Client: My target is a cystatin domain-containing protein from Spirodela intermedia, possibly just one domain of it: MRTQLPSILLLLAVLSAVAFQSHATKGYPTPGWNRIKKVEDYHVQSIARFAVAEHNRQTGDKLEYVRIYRGYVDGQYYRLFIQATDQVKARKYEAVVFEKLWDKVRELVYFRSSS

The starting binder is this nanobody: QVQLVESGGGLVQAGGSLRLSCAASGINMSRYYFGWYRQAPGKERELVAGIGSSGDLIYYADSVKGRFTISRDNAKNTVYLQMNSLKPEDTAVYYCAADPYYDSDEEYWGQGTQVTVSS

How does it sit?

Consultant: Every structure and outcome here is a computed prediction, untested by experiment. Numbering runs sequentially along each chain, not by an antibody scheme.

The binder's Tyr33 (CDR1), Leu47 (framework), Leu57 and Tyr59 (CDR2) gather around a hydrophobic patch formed by target Leu101 and Trp102. In CDR3, Tyr101 lies against target Tyr42, His43 and Leu101, while Tyr102 meets the target strand from Lys104 to Arg106. Binder Arg31 and Asp103 hydrogen-bond to target Tyr42. Salt bridges join binder Asp103 to target Arg49, and binder Asp99 and Glu107 to target Lys104.

Each trial alters the best binder so far, the parent, and is judged against it.

Client: What does arginine in place of Tyr59 do?

Consultant: It scores below the parent. Arginine still rests against target Trp102 and adds a salt bridge to target Asp103, but an ion pair apparently cannot make up for losing an aromatic ring beside the tryptophan.

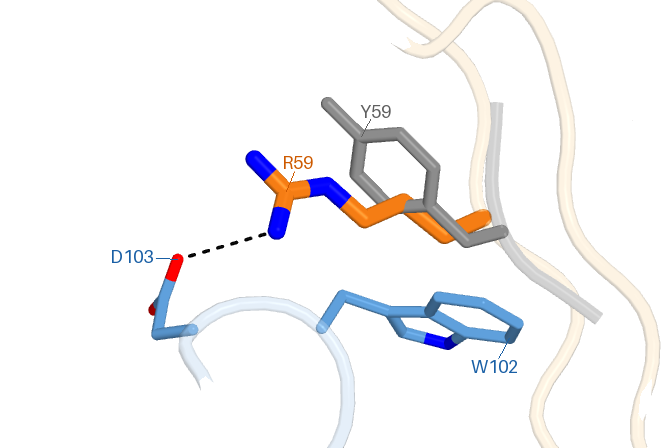
Arginine in place of Tyr59 near target Trp102 and Asp103, with the old side chain gray, the new one orange and target residues blue. Only one of the repeated predictions is pictured each time, with dashes for its possible hydrogen bonds; the text follows the consensus of the predictions, so the two can differ.

Client: And asparagine in place of Ser30?

Consultant: That is predicted to be neutral, so the parent stays. Either small polar residue at this CDR1 position only grazes target Tyr42.

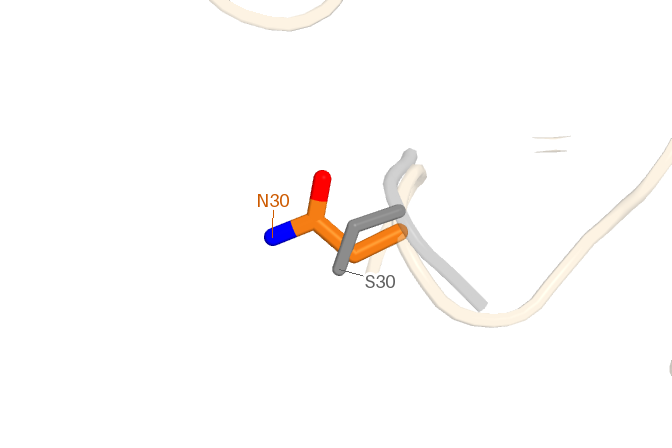
Asparagine in place of Ser30, with no target residue close enough to draw.

Client: What about asparagine in place of Tyr101?

Consultant: Predicted affinity falls sharply. The tyrosine spans target Tyr42, His43 and Leu101, whereas the variant cannot be placed with confidence. A short amide probably cannot cover the same surface.

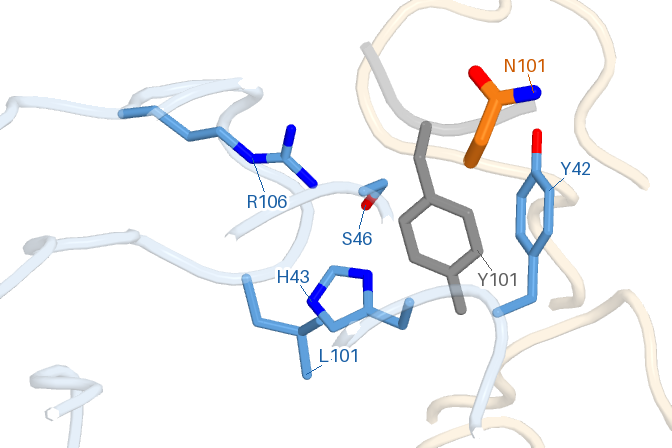
Asparagine in place of Tyr101, with target Tyr42, His43 and Leu101.

Client: Aspartate in place of Tyr101?

Consultant: It is predicted to be strongly deleterious, and no reliable binding geometry emerges. Besides removing the ring, it would put a charge beside target Leu101, where shedding water is likely to be costly.

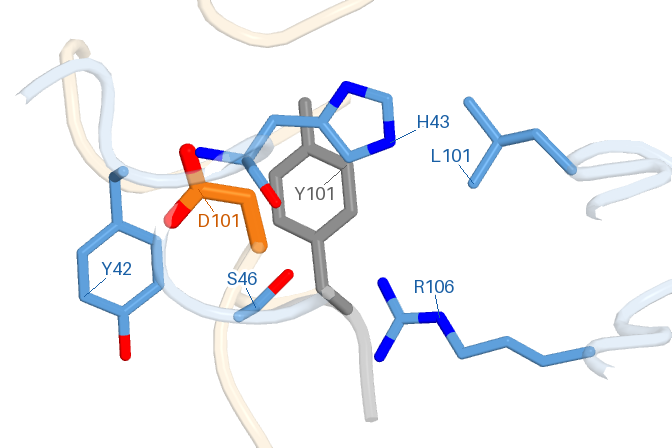
Aspartate in place of Tyr101, overlaid on the parent's pose near target Tyr42, His43 and Leu101.

Client: Leucine in place of Phe34, together with glutamine in place of Tyr101?

Consultant: The pair scores far below the parent, with an uncertain pose. Phe34, in CDR1, only brushes target Trp102, so I suspect the loss of Tyr101's broader contacts, though this trial cannot separate the two.

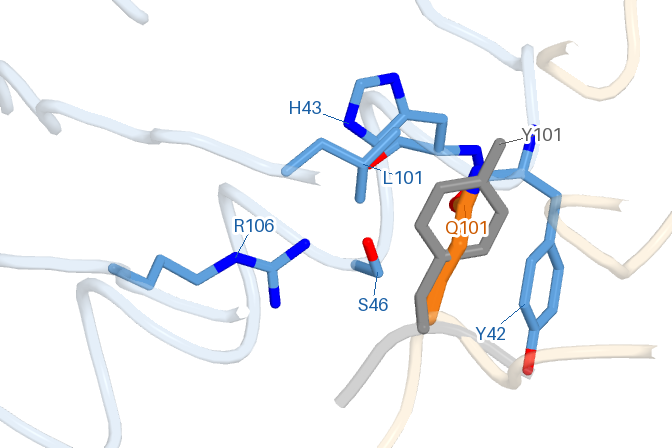
Glutamine in place of Tyr101, overlaid on the parent's pose near target Tyr42, His43 and Leu101.

Client: How about tyrosine in place of Ser30 with asparagine in place of Tyr101?

Consultant: Together they are predicted to be severely damaging. As with that asparagine alone, the binder has no dependable placement, so a new ring at a position bordering target Tyr42 brings no evident rescue.

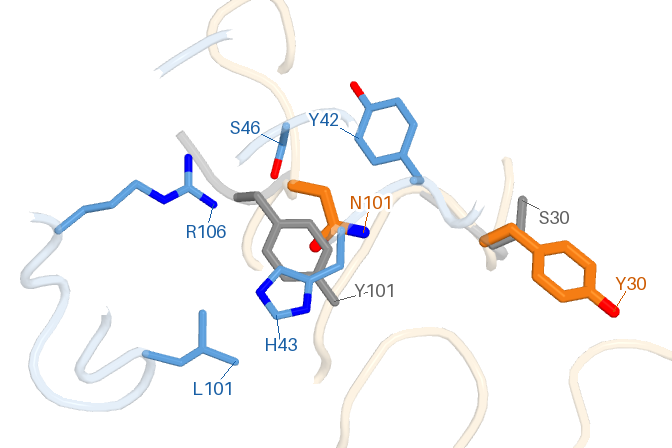
Tyrosine in place of Ser30 and asparagine in place of Tyr101, overlaid on the parent's pose with target Tyr42, His43 and Leu101.

Client: Serine in place of Tyr101?

Consultant: Predicted affinity falls, though less steeply, and the pose is again unsure. Serine offers a hydroxyl but no ring, which suggests that the ring is what suits target Tyr42, His43 and Leu101. The contacts do not explain the milder loss.

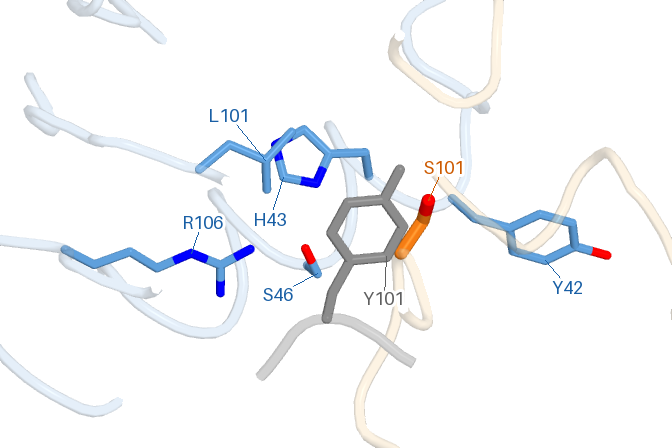
Serine in place of Tyr101, with target Tyr42, His43 and Leu101.

Client: Serine in place of Gly52?

Consultant: This substitution is predicted to be beneficial and joins the parent. The CDR2 glycine skims target Trp102, and serine lightly reaches Leu101 as well, although binder Leu57 loses its backbone hydrogen bond to Trp102. Serine may fill a little space or stiffen the loop, but such faint contacts leave the cause open.

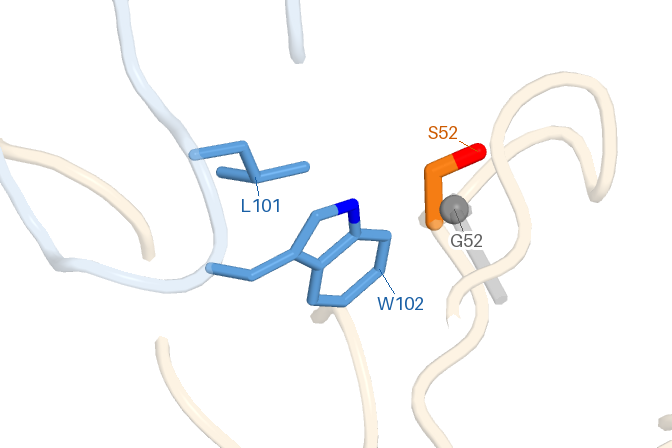
Serine in place of Gly52, beside target Leu101 and Trp102.

Client: Tyrosine in place of Gly50, plus isoleucine in place of Tyr102?

Consultant: That scores far below the new parent and yields no trustworthy pose. In the parent, Gly50 in CDR2 just reaches target Trp102, and Tyr102 now only brushes target Ser46 and Arg106. Crowding at position 50 is plausible, but either substitution could be responsible.

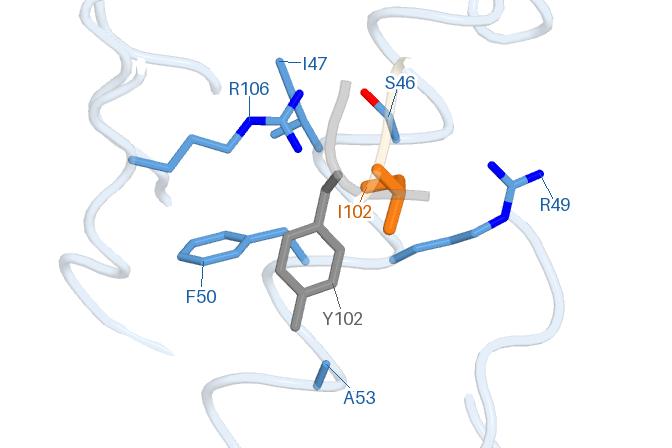
Isoleucine in place of Tyr102, overlaid on the parent's pose near target Ser46, Arg49 and Arg106.

Client: Glutamate in place of Ser52, with tryptophan in place of Tyr59?

Consultant: Predicted affinity falls a long way, and the docking becomes uncertain. Both positions border target Trp102, where a new charge or a larger ring may fit poorly. Neither is tested alone.

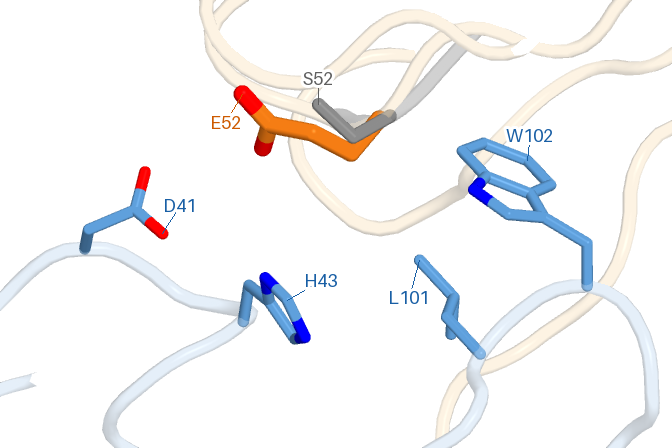
Glutamate in place of Ser52, with target Asp41, His43, Leu101 and Trp102.

Client: What does arginine in place of Gly50 do?

Consultant: It is predicted to be highly deleterious, leaving no convincing arrangement of the complex. Glycine sits near target Trp102 without a side chain, so there is probably no room for a long, charged one.

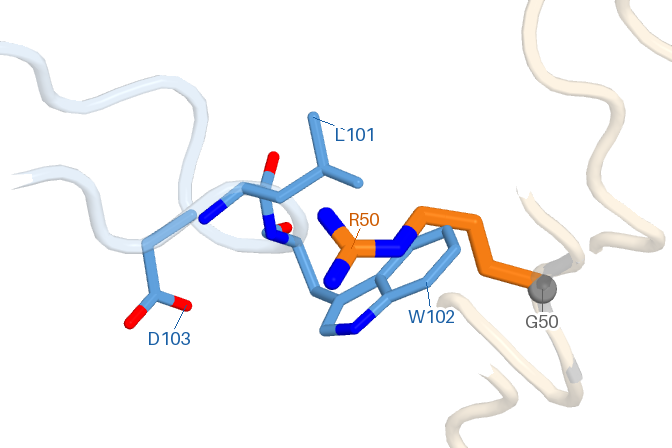
Arginine in place of Gly50, overlaid on the parent's pose near target Leu101, Trp102 and Asp103.

Client: Methionine in place of Arg31, and serine in place of Gly50?

Consultant: This pair scores far below the parent and cannot be positioned reliably. Arg31's contact with target Tyr42 may matter, or even serine may be too large beside target Trp102. Every variant at position 50 fits the second reading, but this trial does not isolate it.

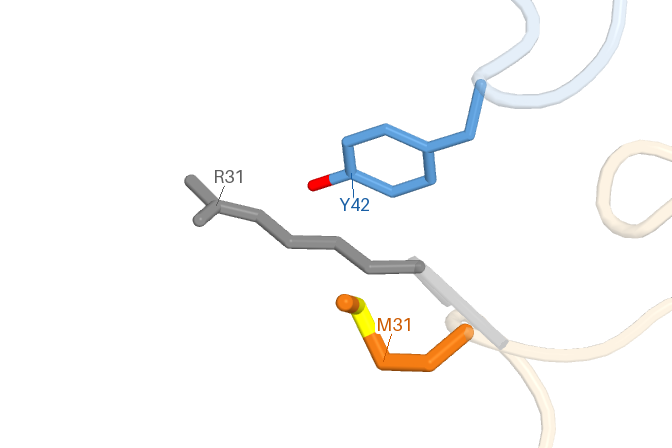
Methionine in place of Arg31, beside target Tyr42.

Client: And leucine in place of Phe34 by itself?

Consultant: It is predicted to be damaging. Both residues make only glancing contact with target Trp102, and binder Arg31 even regains a hydrogen bond to target Tyr42, so the contacts do not account for the loss. Phenylalanine may support the nanobody's own fold.

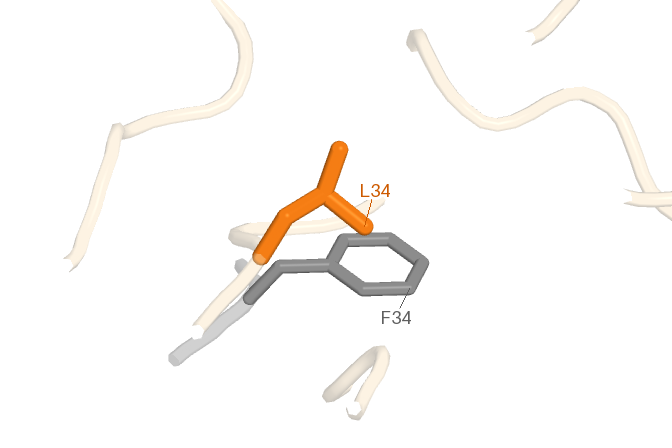
Leucine in place of Phe34, with no target residue near enough to show.

Client: Tyrosine in place of the binder's Ser104?

Consultant: Predicted affinity rises, and the substitution is carried forward. Neither residue at this CDR3 position keeps steady contact with the target. Elsewhere, binder Ser30 settles against target Tyr42 and binder Tyr101 loses a contact with target Ser46, so the effect may be indirect, through loop shape.

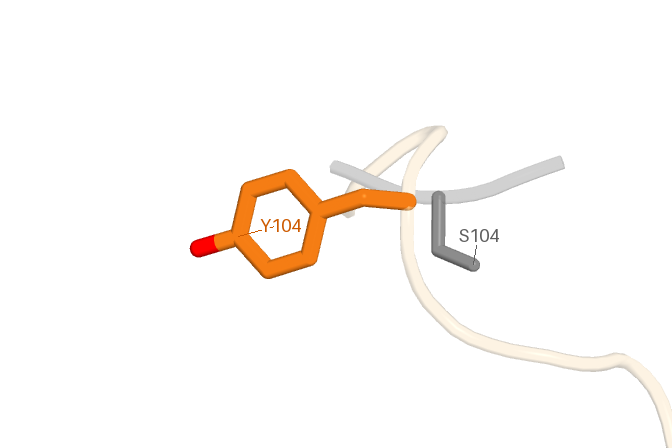
Tyrosine in place of Ser104, with no target residue close enough to draw.

Client: Methionine in place of Asp99, with aspartate in place of Tyr102?

Consultant: The combination is predicted to be advantageous and becomes the parent. Met99 lies against target Lys104, replacing a salt bridge with a contact that may suit the lysine's hydrocarbon stem. Tyr102, by now resting on target Tyr42, Ser46 and Arg49, gives way to an aspartate that hydrogen-bonds to Tyr42 and forms a salt bridge with Arg49. Binder Tyr101 regains target Ser46, while binder Ser30 eases off Tyr42. The new polar pairing is an appealing explanation, but neither substitution can take the credit alone.

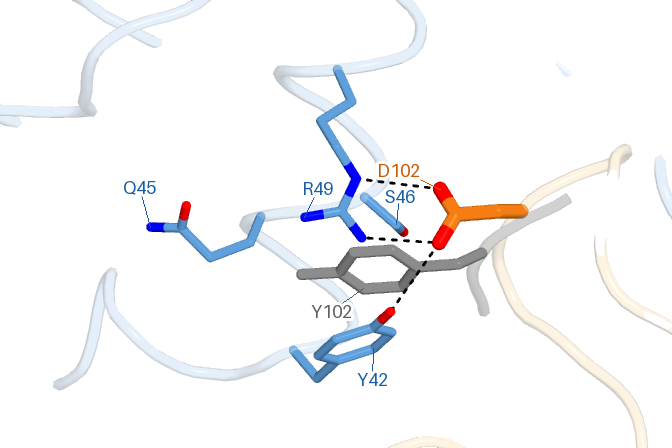
Aspartate in place of Tyr102, with target Tyr42, Gln45, Ser46 and Arg49.

Client: On that parent, threonine in place of Tyr101?

Consultant: Predicted affinity falls steeply. Threonine keeps the contact with target His43 and the backbone hydrogen bond to target Arg106, but loses Ser46 and Leu101. It seems too short to span the site, and added contact between binder Asp102 and target Tyr42 does not compensate.

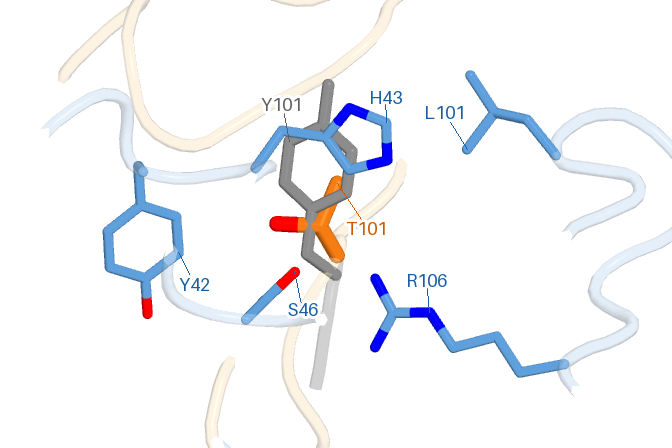
Threonine in place of Tyr101, with target His43, Ser46, Leu101 and Arg106.

Client: Lysine in place of Tyr59, with leucine in place of Tyr101?

Consultant: They score far below the parent. Lysine still lies against target Trp102. Leucine touches target Tyr42 and His43 and keeps the backbone bond to Arg106, but misses Ser46 and Leu101. Binder Tyr33 gains a hydrogen bond to the backbone of target Leu101, and binder Asp102 leans on target Tyr42, yet these gains fall short. Both lost rings may contribute.

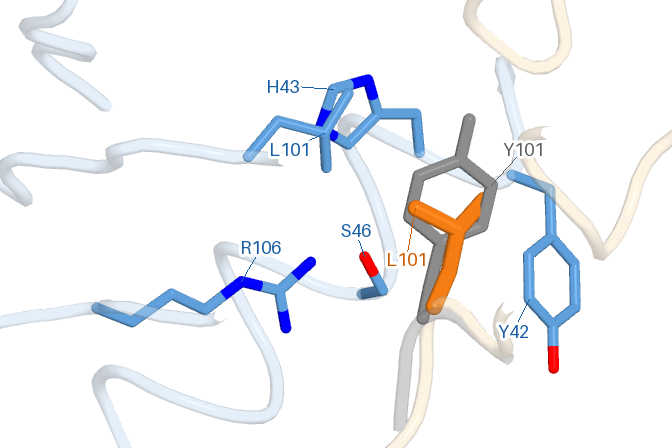
Leucine in place of Tyr101, with target Tyr42, His43, Ser46, Leu101 and Arg106.

Client: Which design comes out best overall?

Consultant: The one carrying Ser52, Met99, Asp102 and Tyr104: QVQLVESGGGLVQAGGSLRLSCAASGINMSRYYFGWYRQAPGKERELVAGISSSGDLIYYADSVKGRFTISRDNAKNTVYLQMNSLKPEDTAVYYCAAMPYDDYDEEYWGQGTQVTVSS

It scores far above the starting design, and its interface is predicted with confidence.

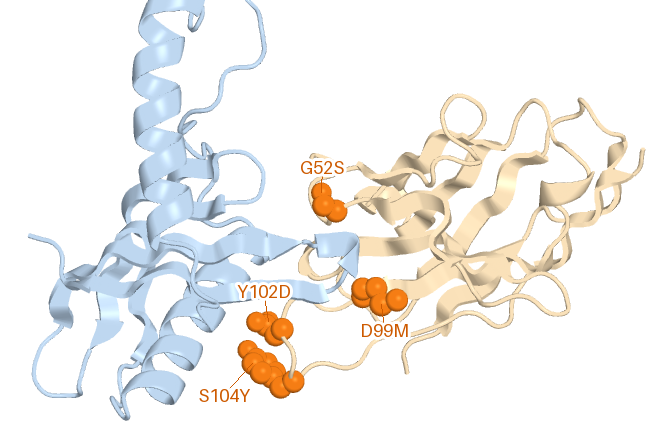
The final complex, with the target pale blue, the binder pale orange and side chains that differ from the start as orange spheres.

Client: So what does this target want from a binder?

Consultant: Above all, the predictions favor tyrosine at binder position 101, spanning target His43, Ser46 and Leu101. Around target Trp102 they favor a hydrophobic surround of binder Tyr33, Leu47 and Tyr59, with glycine at 50 and serine at 52. On the polar side, the best model pairs binder Asp102 with target Tyr42 and Arg49, sets Arg31 against that same tyrosine, and meets target Lys104 with nonpolar Met99 and acidic Glu107, though Met99 and Asp102 are supported only as a pair. Binder Phe34 and Tyr104 are preferred despite little direct contact.

The predictions argue against smaller, nonaromatic residues at 101, a positive charge replacing the ring at 59, and bulk at 50, and less certainly against glutamate at 52. An extra salt bridge or hydrogen bond does not make up for losing the rings at 59 or 101.